The target was Immunity protein 51 of a polymorphic toxin system, from Mycobacteriaceae.

Target sequence, possibly a single domain: MDPFFLDDEDPASVALLLSTGDLTVDAAVEAHGHTPNGDFWTGVAEYLISNYRPDLSDVFEFDPEAGTFAAYGNRDQLLALADLMRPAVTDSDAIGALISTATAAGHEFDD

Starting nanobody, numbered sequentially along the chain: EVQLVESGGGVVQPGGSLRLSCVASRIISVYSTKAWYRQTPGNQRDWLATIFRSGRTNYADSVKGRFTVSRDNAKNTVYLQMNSLRPEDTALYYCRDKVHQYWGQGTLVTVSS

Predicted starting complex, target first:
């Protein structure tokens, strides 16, 4: 699951968590003018869902905090979201390219 | 420092009602997703109810229709309203912050005649 944590102690409401603020990609996020907080990564999730997995629209509850990205929903759908996000969370070139493309398309990050 | 404090437990007769409170400390938003659990001796904690940031709620089948979770931002408190209580509801009740992964210390509810 790295860097994500899956909390499945609540089988009706599984949680996908990402601690923010200490990722290797943080410098790239900041260089592109954003704060790598929970709101930023929620914006990344929403952009990727709308462009690559529109079947995952409206299936998650997001719960961003300054230091944490959080999504709640079905276990298999959350695993798919983690896979969708993982390149952006782990690769500075990937997140840099994503920010540039999303901004050009008019996507607003709420960080 | 203690991040979540449950209160409101006590002894109540079957069919009675009780409202539990979960007061969040200054570093925890009342809006971050909270859940209630209970535990009887020798068993794992059972999930009961969740309130999401959006205000949507989910309930375990065993309590659906009898328990209601809500929140009060002004008091930084999440509530569990428990109605139509049964002896089987006797347990130690816990509040949990799902985002920060904190647990409270629990409040005891005893349902007995």
């Amino acid at each position: 699951m790295d860097p994500f944590f899956l909390d499945d102690e609540d089988p009706a409401s599984v949680a996908l968590l990402l601690s923010t603020g200490d990722l290797t990609v943080d410098a790239a996020v900041e260089a592109h003018g954003h704060t790598p907080n929970g709101d930023f990564w929620t914006g990344v999730a929403e952009y990727l869902i709308s462009n690559y997995r529109p079947d995952l629209s409206d299936v998650f509850e997001f719960d961003p905090e300054a230091g944490t990205f959080a999504a709640y929903g079905n276990r298999d759908q959350l695993l798919a979201l983690a896979d969708l996000m993982r390149p952006a969370v782990t690769d500075s070139d990937a997140i840099g390219a994503l920010i540039s493309t999303a901004t050009a398309a008019g996507h607003e990050f709420d960080d | 420092e203690v991040q979540l404090v449950e209160s409101g437990g006590g002894v109540v007769q079957p069919g009675g009602s009780l409202r539990l409170s979960c007061v969040a400390s200054r570093i925890i938003s009342v809006y971050s997703t909270k859940a209630w659990y209970r535990q009887t001796p020798g068993n794992q904690r059972d999930w009961l109810a969740t309130i999401f940031r959006s205000g949507r709620t989910n309930y375990a089948d065993s309590v659906k229709g009898r328990f209601t979770v809500s929140r009060d931002n002004a008091k930084n408190t999440v509530y569990l309203q428990m109605n139509s209580l049964r002896p089987e509801d006797t347990a130690l009740y816990y509040c949990r912050d799902k985002v920060h992964q904190y647990w409270g210390q629990g409040t005891l509810v005893t349902v007995s005649s």

All structures and binding outcomes here came from computational prediction, and none was measured.

## Mutant 1: S32→A

Binder S32, in CDR1, only grazed target D63 and E65. With alanine in its place, predicted binding was essentially unchanged. A32 brushed the same residues, suggesting that the serine hydroxyl had contributed little. The starting design remained the running best.

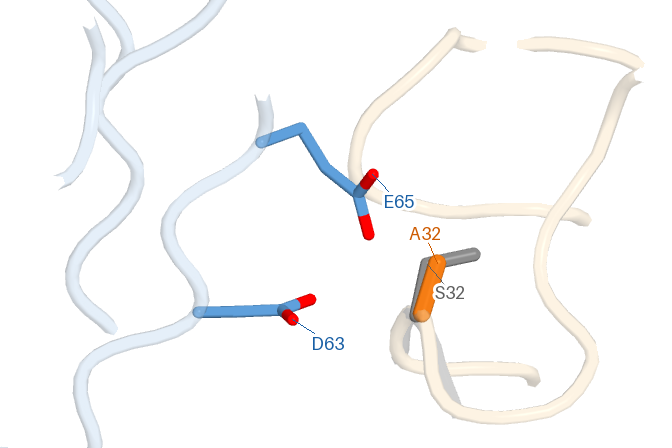
S32→A beside target D63 and E65, with the old side chain gray, the new one orange and target residues blue. Dashes in these pictures mark polar contacts in a single prediction; the text goes by what most predictions agree on, which may be fewer bonds.

## Mutant 2: T33→V/S54→P

Binder T33, in CDR1, hydrogen-bonded to target D63 through both backbone and side chain and lay against target Y72. Binder S54, in CDR2, hydrogen-bonded to target E61. The pair of substitutions gave a large predicted loss and was dropped. The complex could not be modelled reliably. Each substitution removed a hydroxyl facing a carboxylate, and proline may also have strained CDR2, but their effects could not be separated.

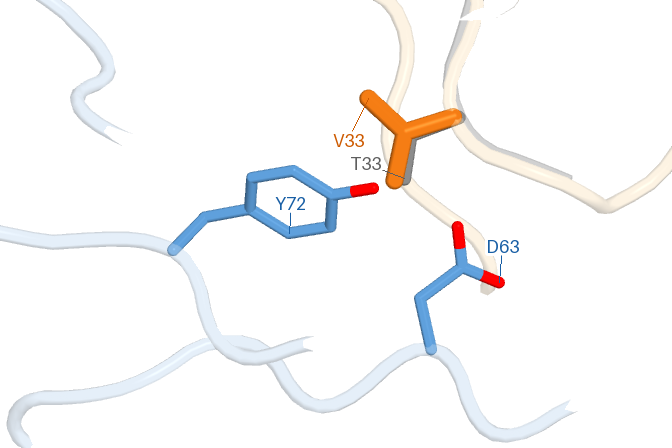
T33→V overlaid on the earlier design's pose, with target D63 and Y72.

## Mutant 3: K98→Y

Binder K98, in CDR3, formed a salt bridge with target D7, hydrogen-bonded to the backbone of target S13 and rested on target Y72. The tyrosine mutant was a much poorer predicted binder and was not kept. Its placement on the target was uncertain. A rigid, neutral ring probably could not stand in for a flexible cation reaching toward these oxygens.

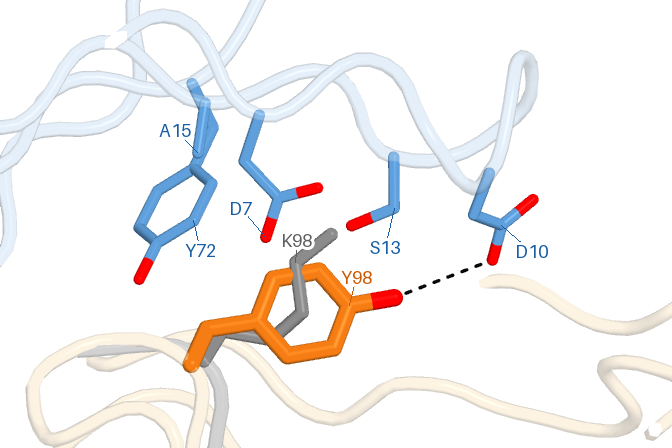
K98→Y among target D7, D10, S13, A15 and Y72.

## Mutant 4: K98→W

Tryptophan replaced the same binder lysine, which had contacted target D7, S13 and Y72. Predicted affinity was far lower, and the starting design stayed the running best. Again no dependable binding mode emerged. Both aromatic results suggested that charge and a slender shape mattered more here than extra ring surface near target Y72.

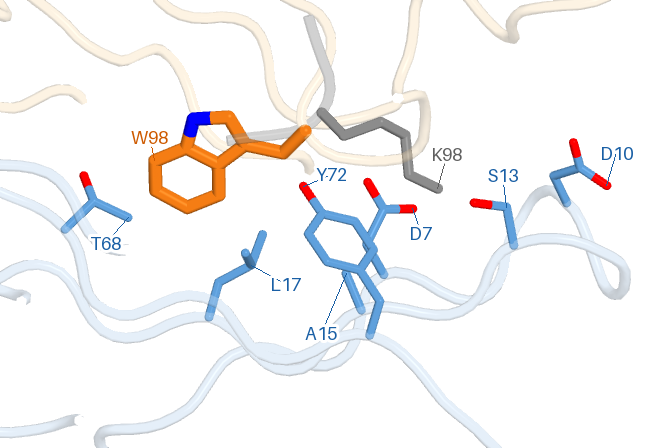
K98→W with target D7, S13, A15, L17 and Y72 among the surrounding residues.

## Mutant 5: G55→D

Binder G55, in CDR2, had no persistent contact with the target. Aspartate there improved predicted binding, and this mutant became the running best.

D55 made no lasting contact either. Elsewhere, binder S29 gained a hydrogen bond to target E65 and the backbone of binder V99 gained one to target Y72, while binder K98 lost its salt bridge to target D7. The effect appeared indirect, perhaps through the shape of the CDR2 turn, and the contacts did not establish its cause.

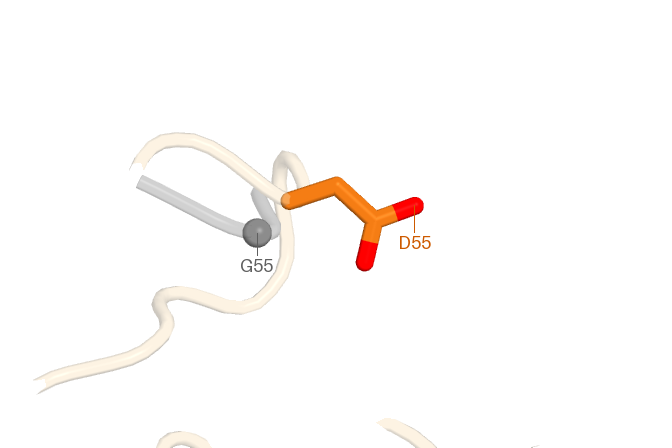
G55→D, with no target residue near enough to be drawn.

## Mutant 6: F52→H

Binder F52, in CDR2, packed against target E61 and Y72. Histidine was predicted to weaken binding sharply and was not adopted. The model settled on no trustworthy arrangement of the partners. The smaller, more polar ring may have been a poor cover for the tyrosine and the aliphatic part of the glutamate.

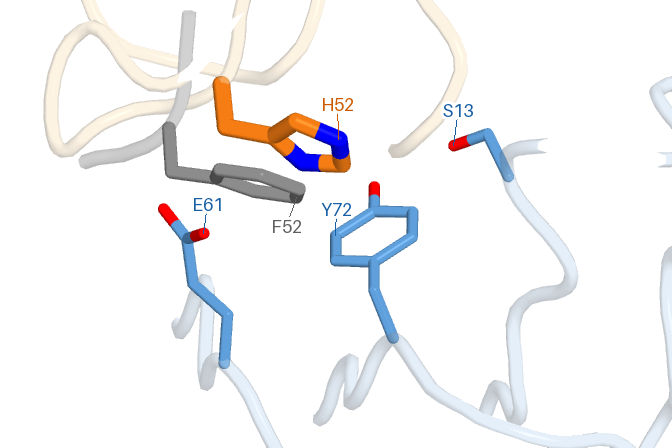
F52→H near target S13, E61 and Y72.

## Mutant 7: R53→F

Binder R53, in CDR2, formed salt bridges with target D63 and E65, hydrogen-bonded to the backbone of target P64, and lay along D63 and P64. Phenylalanine brought a large predicted loss, leaving the running best in place. No reliable complex was obtained. A nonpolar ring can neither balance carboxylates nor donate to a backbone carbonyl, which probably made it a poor match for this acidic loop.

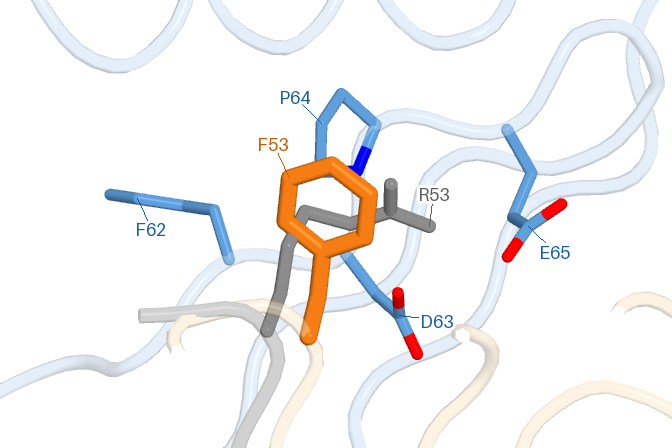
R53→F at the target loop of F62, D63, P64 and E65.

## Mutant 8: R53→F/H100→N

Phenylalanine again replaced the binder arginine that engaged target D63, P64 and E65, while asparagine replaced binder H100, a CDR3 residue resting against target E65. Predicted binding was greatly reduced, and neither substitution was retained. The docking was too uncertain to read contacts from. Since R53→F alone had a similar outcome, little could be learned about N100 except that it offered no rescue.

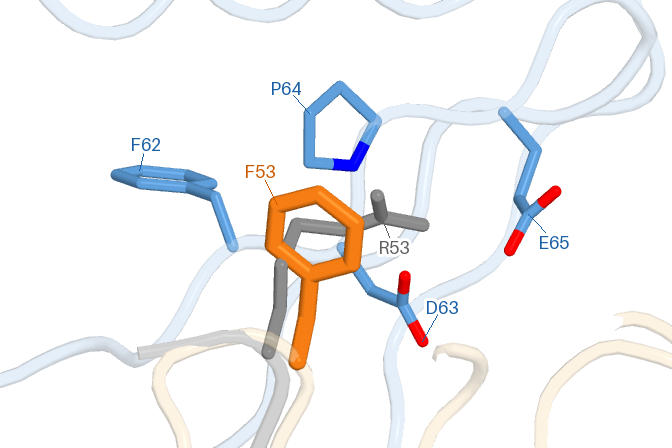
The R53→F substitution of this mutant, with target F62, D63, P64 and E65.

## Mutant 9: T33→I/K98→R

In the running best, binder T33 hydrogen-bonded to target D63, binder K98 hydrogen-bonded to the backbone and side chain of target S13, and both touched target Y72. This mutant was a far poorer predicted binder and was set aside. It had no well-defined position on the target. Isoleucine removed a hydroxyl and added bulk, whereas arginine preserved the charge, so position 33 was the likelier cause, though this mutant alone could not show it.

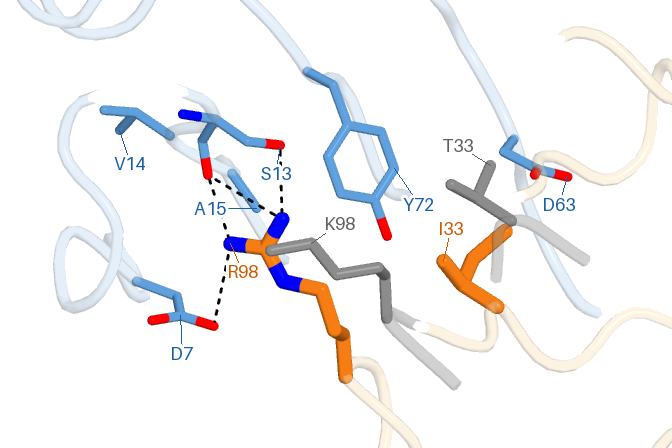
T33→I and K98→R with target D7, S13, D63 and Y72 among the residues drawn.

## Mutant 10: Y31→D/T33→R

Binder Y31, in CDR1, made only glancing contact with target D63, while binder T33 hydrogen-bonded to that aspartate and sat against target Y72. Predicted affinity was much lower, and the pair was discarded. The interface could not be predicted with confidence. Arginine may have been too long for the threonine's space despite its complementary charge, or D31 may have been repelled by the acidic loop.

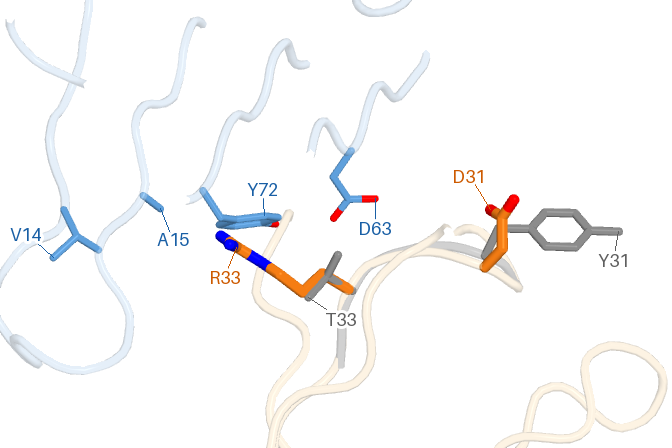
Y31→D and T33→R superimposed on the earlier design's pose, with target V14, A15, D63 and Y72.

## Mutant 11: Q101→R

Binder Q101, in CDR3, hydrogen-bonded to target D7 and touched target L17. Arginine left predicted binding about the same, so glutamine was kept. R101 formed a salt bridge with D7 and packed against target F5 as well as L17, but the backbone of binder V99 lost its hydrogen bond to target Y72. These changes may have cancelled out, or the new ion pair may have been worth little more than the hydrogen bond it replaced.

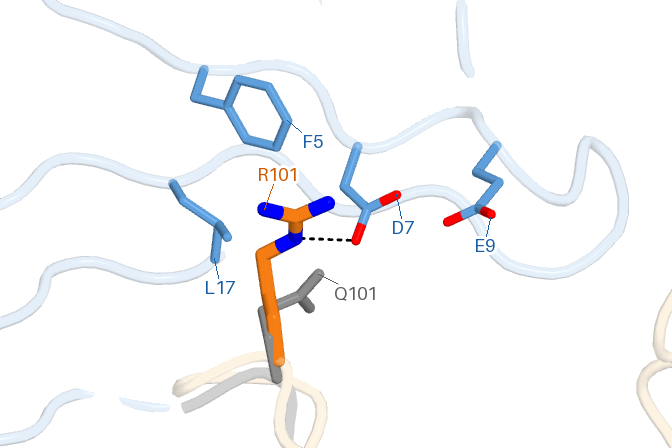
Q101→R beside target F5, D7, E9 and L17.

## Mutant 12: S29→Y

Binder S29, in CDR1, hydrogen-bonded to target E65 in the running best. Tyrosine was predicted to weaken binding severely and was not carried forward. No credible bound structure resulted. Tyrosine also has a hydroxyl, but on a much larger side chain, which may have crowded the target loop or disturbed CDR1.

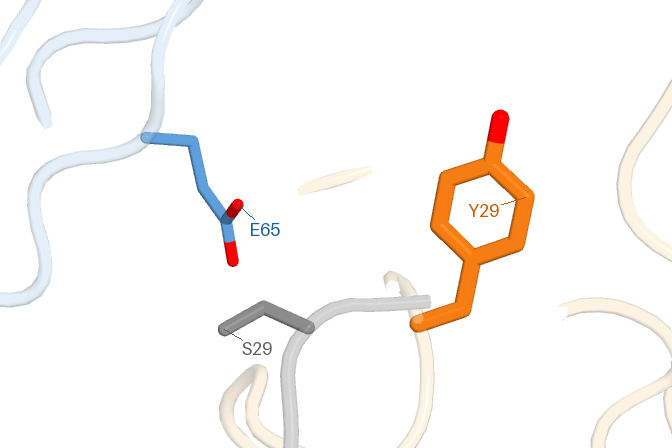
S29→Y next to target E65.

## Mutant 13: R53→E

Glutamate replaced binder R53, the salt-bridge partner of target D63 and E65 and a hydrogen-bond donor to the backbone of target P64. The result was a large predicted loss, and the arginine stayed. The binding geometry remained unresolved. A carboxylate would be expected to repel this loop, and since neutral phenylalanine had also fared badly, the arginine's positive charge and donor groups seemed to be what mattered.

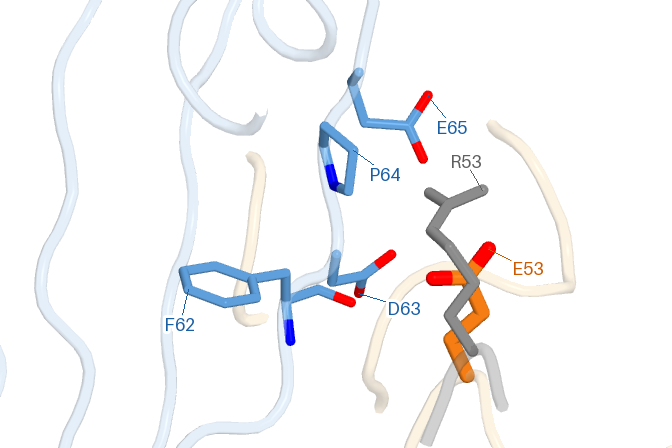
R53→E facing target F62, D63, P64 and E65.

## Mutant 14: K98→R

Arginine alone replaced binder K98, which hydrogen-bonded to target S13 and lay on target Y72. This mutant was a better predicted binder and became the running best, retaining D55.

R98 kept those contacts and restored the salt bridge to target D7. Its longer reach and broad guanidinium group probably let it serve D7 and S13 together, with the positive charge that tyrosine and tryptophan had lacked. The result also pointed to T33→I as the source of the predicted loss in mutant 9.

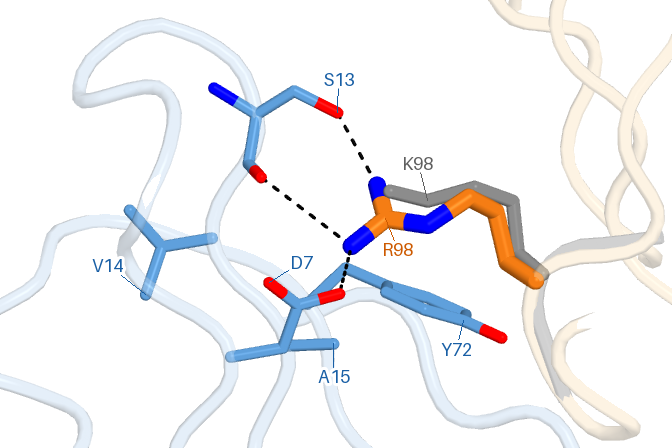
K98→R among target D7, S13, V14, A15 and Y72.

## Mutant 15: Y31→S/F52→H

Binder Y31 skimmed target D63, and binder F52 packed against target E61 and Y72. Predicted binding was reduced, and the running best was unchanged. S31 and H52 touched the same target residues as their predecessors, but binder S29 lost its hydrogen bond to target E65 and binder R53 no longer lay against target P64. Mutant 6 made histidine the likelier cause.

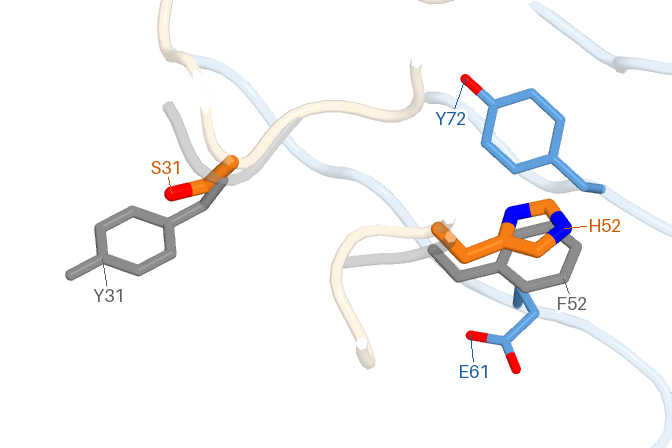
Y31→S and F52→H, shown with target E61 and Y72.

## Mutant 16: Y31→S/R56→L

Serine again replaced binder Y31, at the fringe of target D63, and leucine replaced binder R56, a CDR2 residue that lay against target E61 and formed a salt bridge with it. Predicted affinity was about level with the running best, and the pair was not adopted. S31 still grazed D63, L56 kept the packing on E61 without the salt bridge, and the hydrogen bond between binder S29 and target E65 disappeared. Those polar contacts seemed dispensable, unless S31 was compensating.

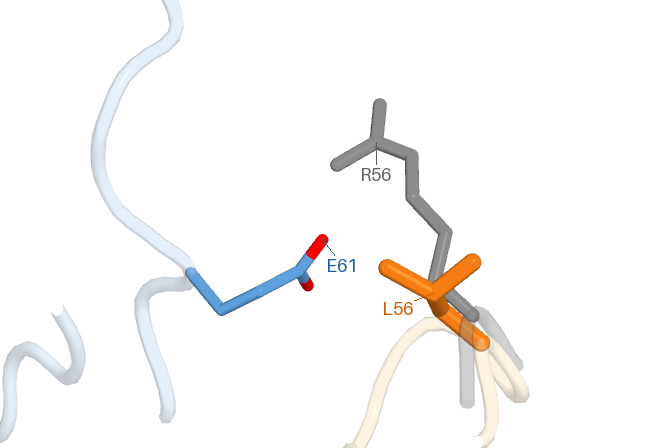
R56→L alongside target E61.

## Mutant 17: F52→H

Histidine alone replaced binder F52 against target E61 and Y72, now with R98 present. It was predicted to weaken binding greatly, and phenylalanine was retained. H52 still touched both residues, while binder S29 lost its hydrogen bond to target E65. That bond had also vanished in mutant 16 with no net predicted cost, so the contacts did not explain the drop. Histidine probably made poorer nonpolar packing with the same neighbours.

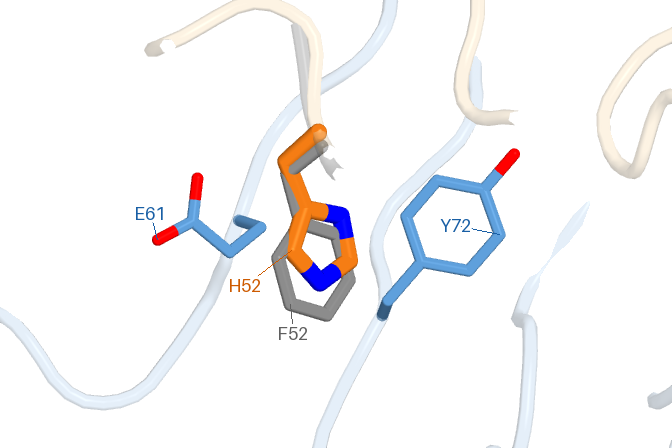
F52→H against target E61 and Y72.

## Mutant 18: V30→P/Y31→S

In CDR1, binder V30 had no sustained target contact and binder Y31 only brushed target D63. Together the substitutions gave a predicted gain, and the mutant became the running best.

P30 made no stable contact, S31 still skimmed D63, and binder S29 lost its hydrogen bond to target E65, so contacts did not account for the gain. Proline may have stiffened CDR1 in a suitable shape, but neither substitution was tested alone.

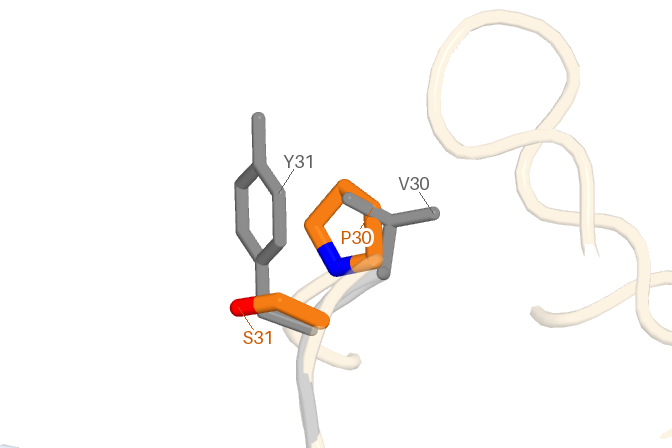
V30→P and Y31→S, with no target residue close enough to appear.

## The overall best design

Mutant 18 was the overall best, carrying V30→P/Y31→S/G55→D/K98→R. It was a far better predicted binder than the starting design, and its interface was modelled with confidence.

Final sequence: EVQLVESGGGVVQPGGSLRLSCVASRIISPSSTKAWYRQTPGNQRDWLATIFRSDRTNYADSVKGRFTVSRDNAKNTVYLQMNSLRPEDTALYYCRDRVHQYWGQGTLVTVSS

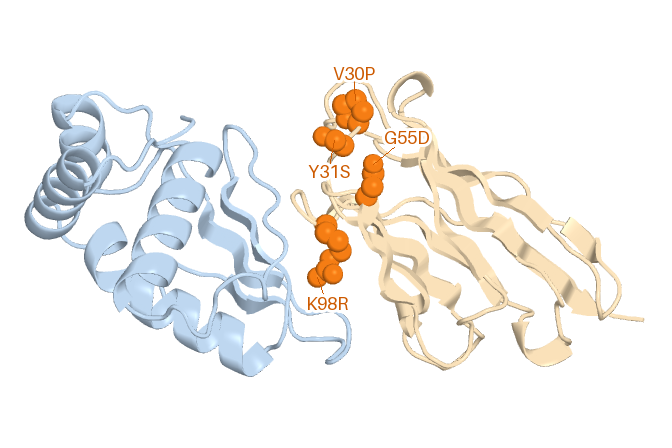
The whole final complex, with the target pale blue, the binder pale orange and side chains that differ from the start as orange spheres.

## What this target wants from a binder

The predictions favored positive side chains at particular points on an acidic surface. Binder R53 engaged the loop bearing target D63 and E65. At binder position 98, arginine was preferred to lysine and linked target D7, S13 and Y72. Charge was not rewarded everywhere, since adding it at binder position 101 or removing it at 56, alongside Y31→S, left predicted binding about the same.

Around target Y72, the predictions favored a nonpolar ring at binder position 52 and the small, hydroxyl-bearing T33, which also bonded to target D63, although position 33 was only changed in pairs. Binder S54 hydrogen-bonded to target E61, binder R96 and Q101 engaged target D7, binder V99 and H100 lay against target E65, and framework W47 covered target D10, A12 and S13. The individual worth of most of these supporting contacts was untested.

The predictions disfavored aromatics at binder positions 29, 53 and 98, glutamate at 53, histidine at 52, and every pair that replaced T33. They favored keeping that core while adjusting nearby loop residues with little direct contact, as with D55 and the P30/S31 pair.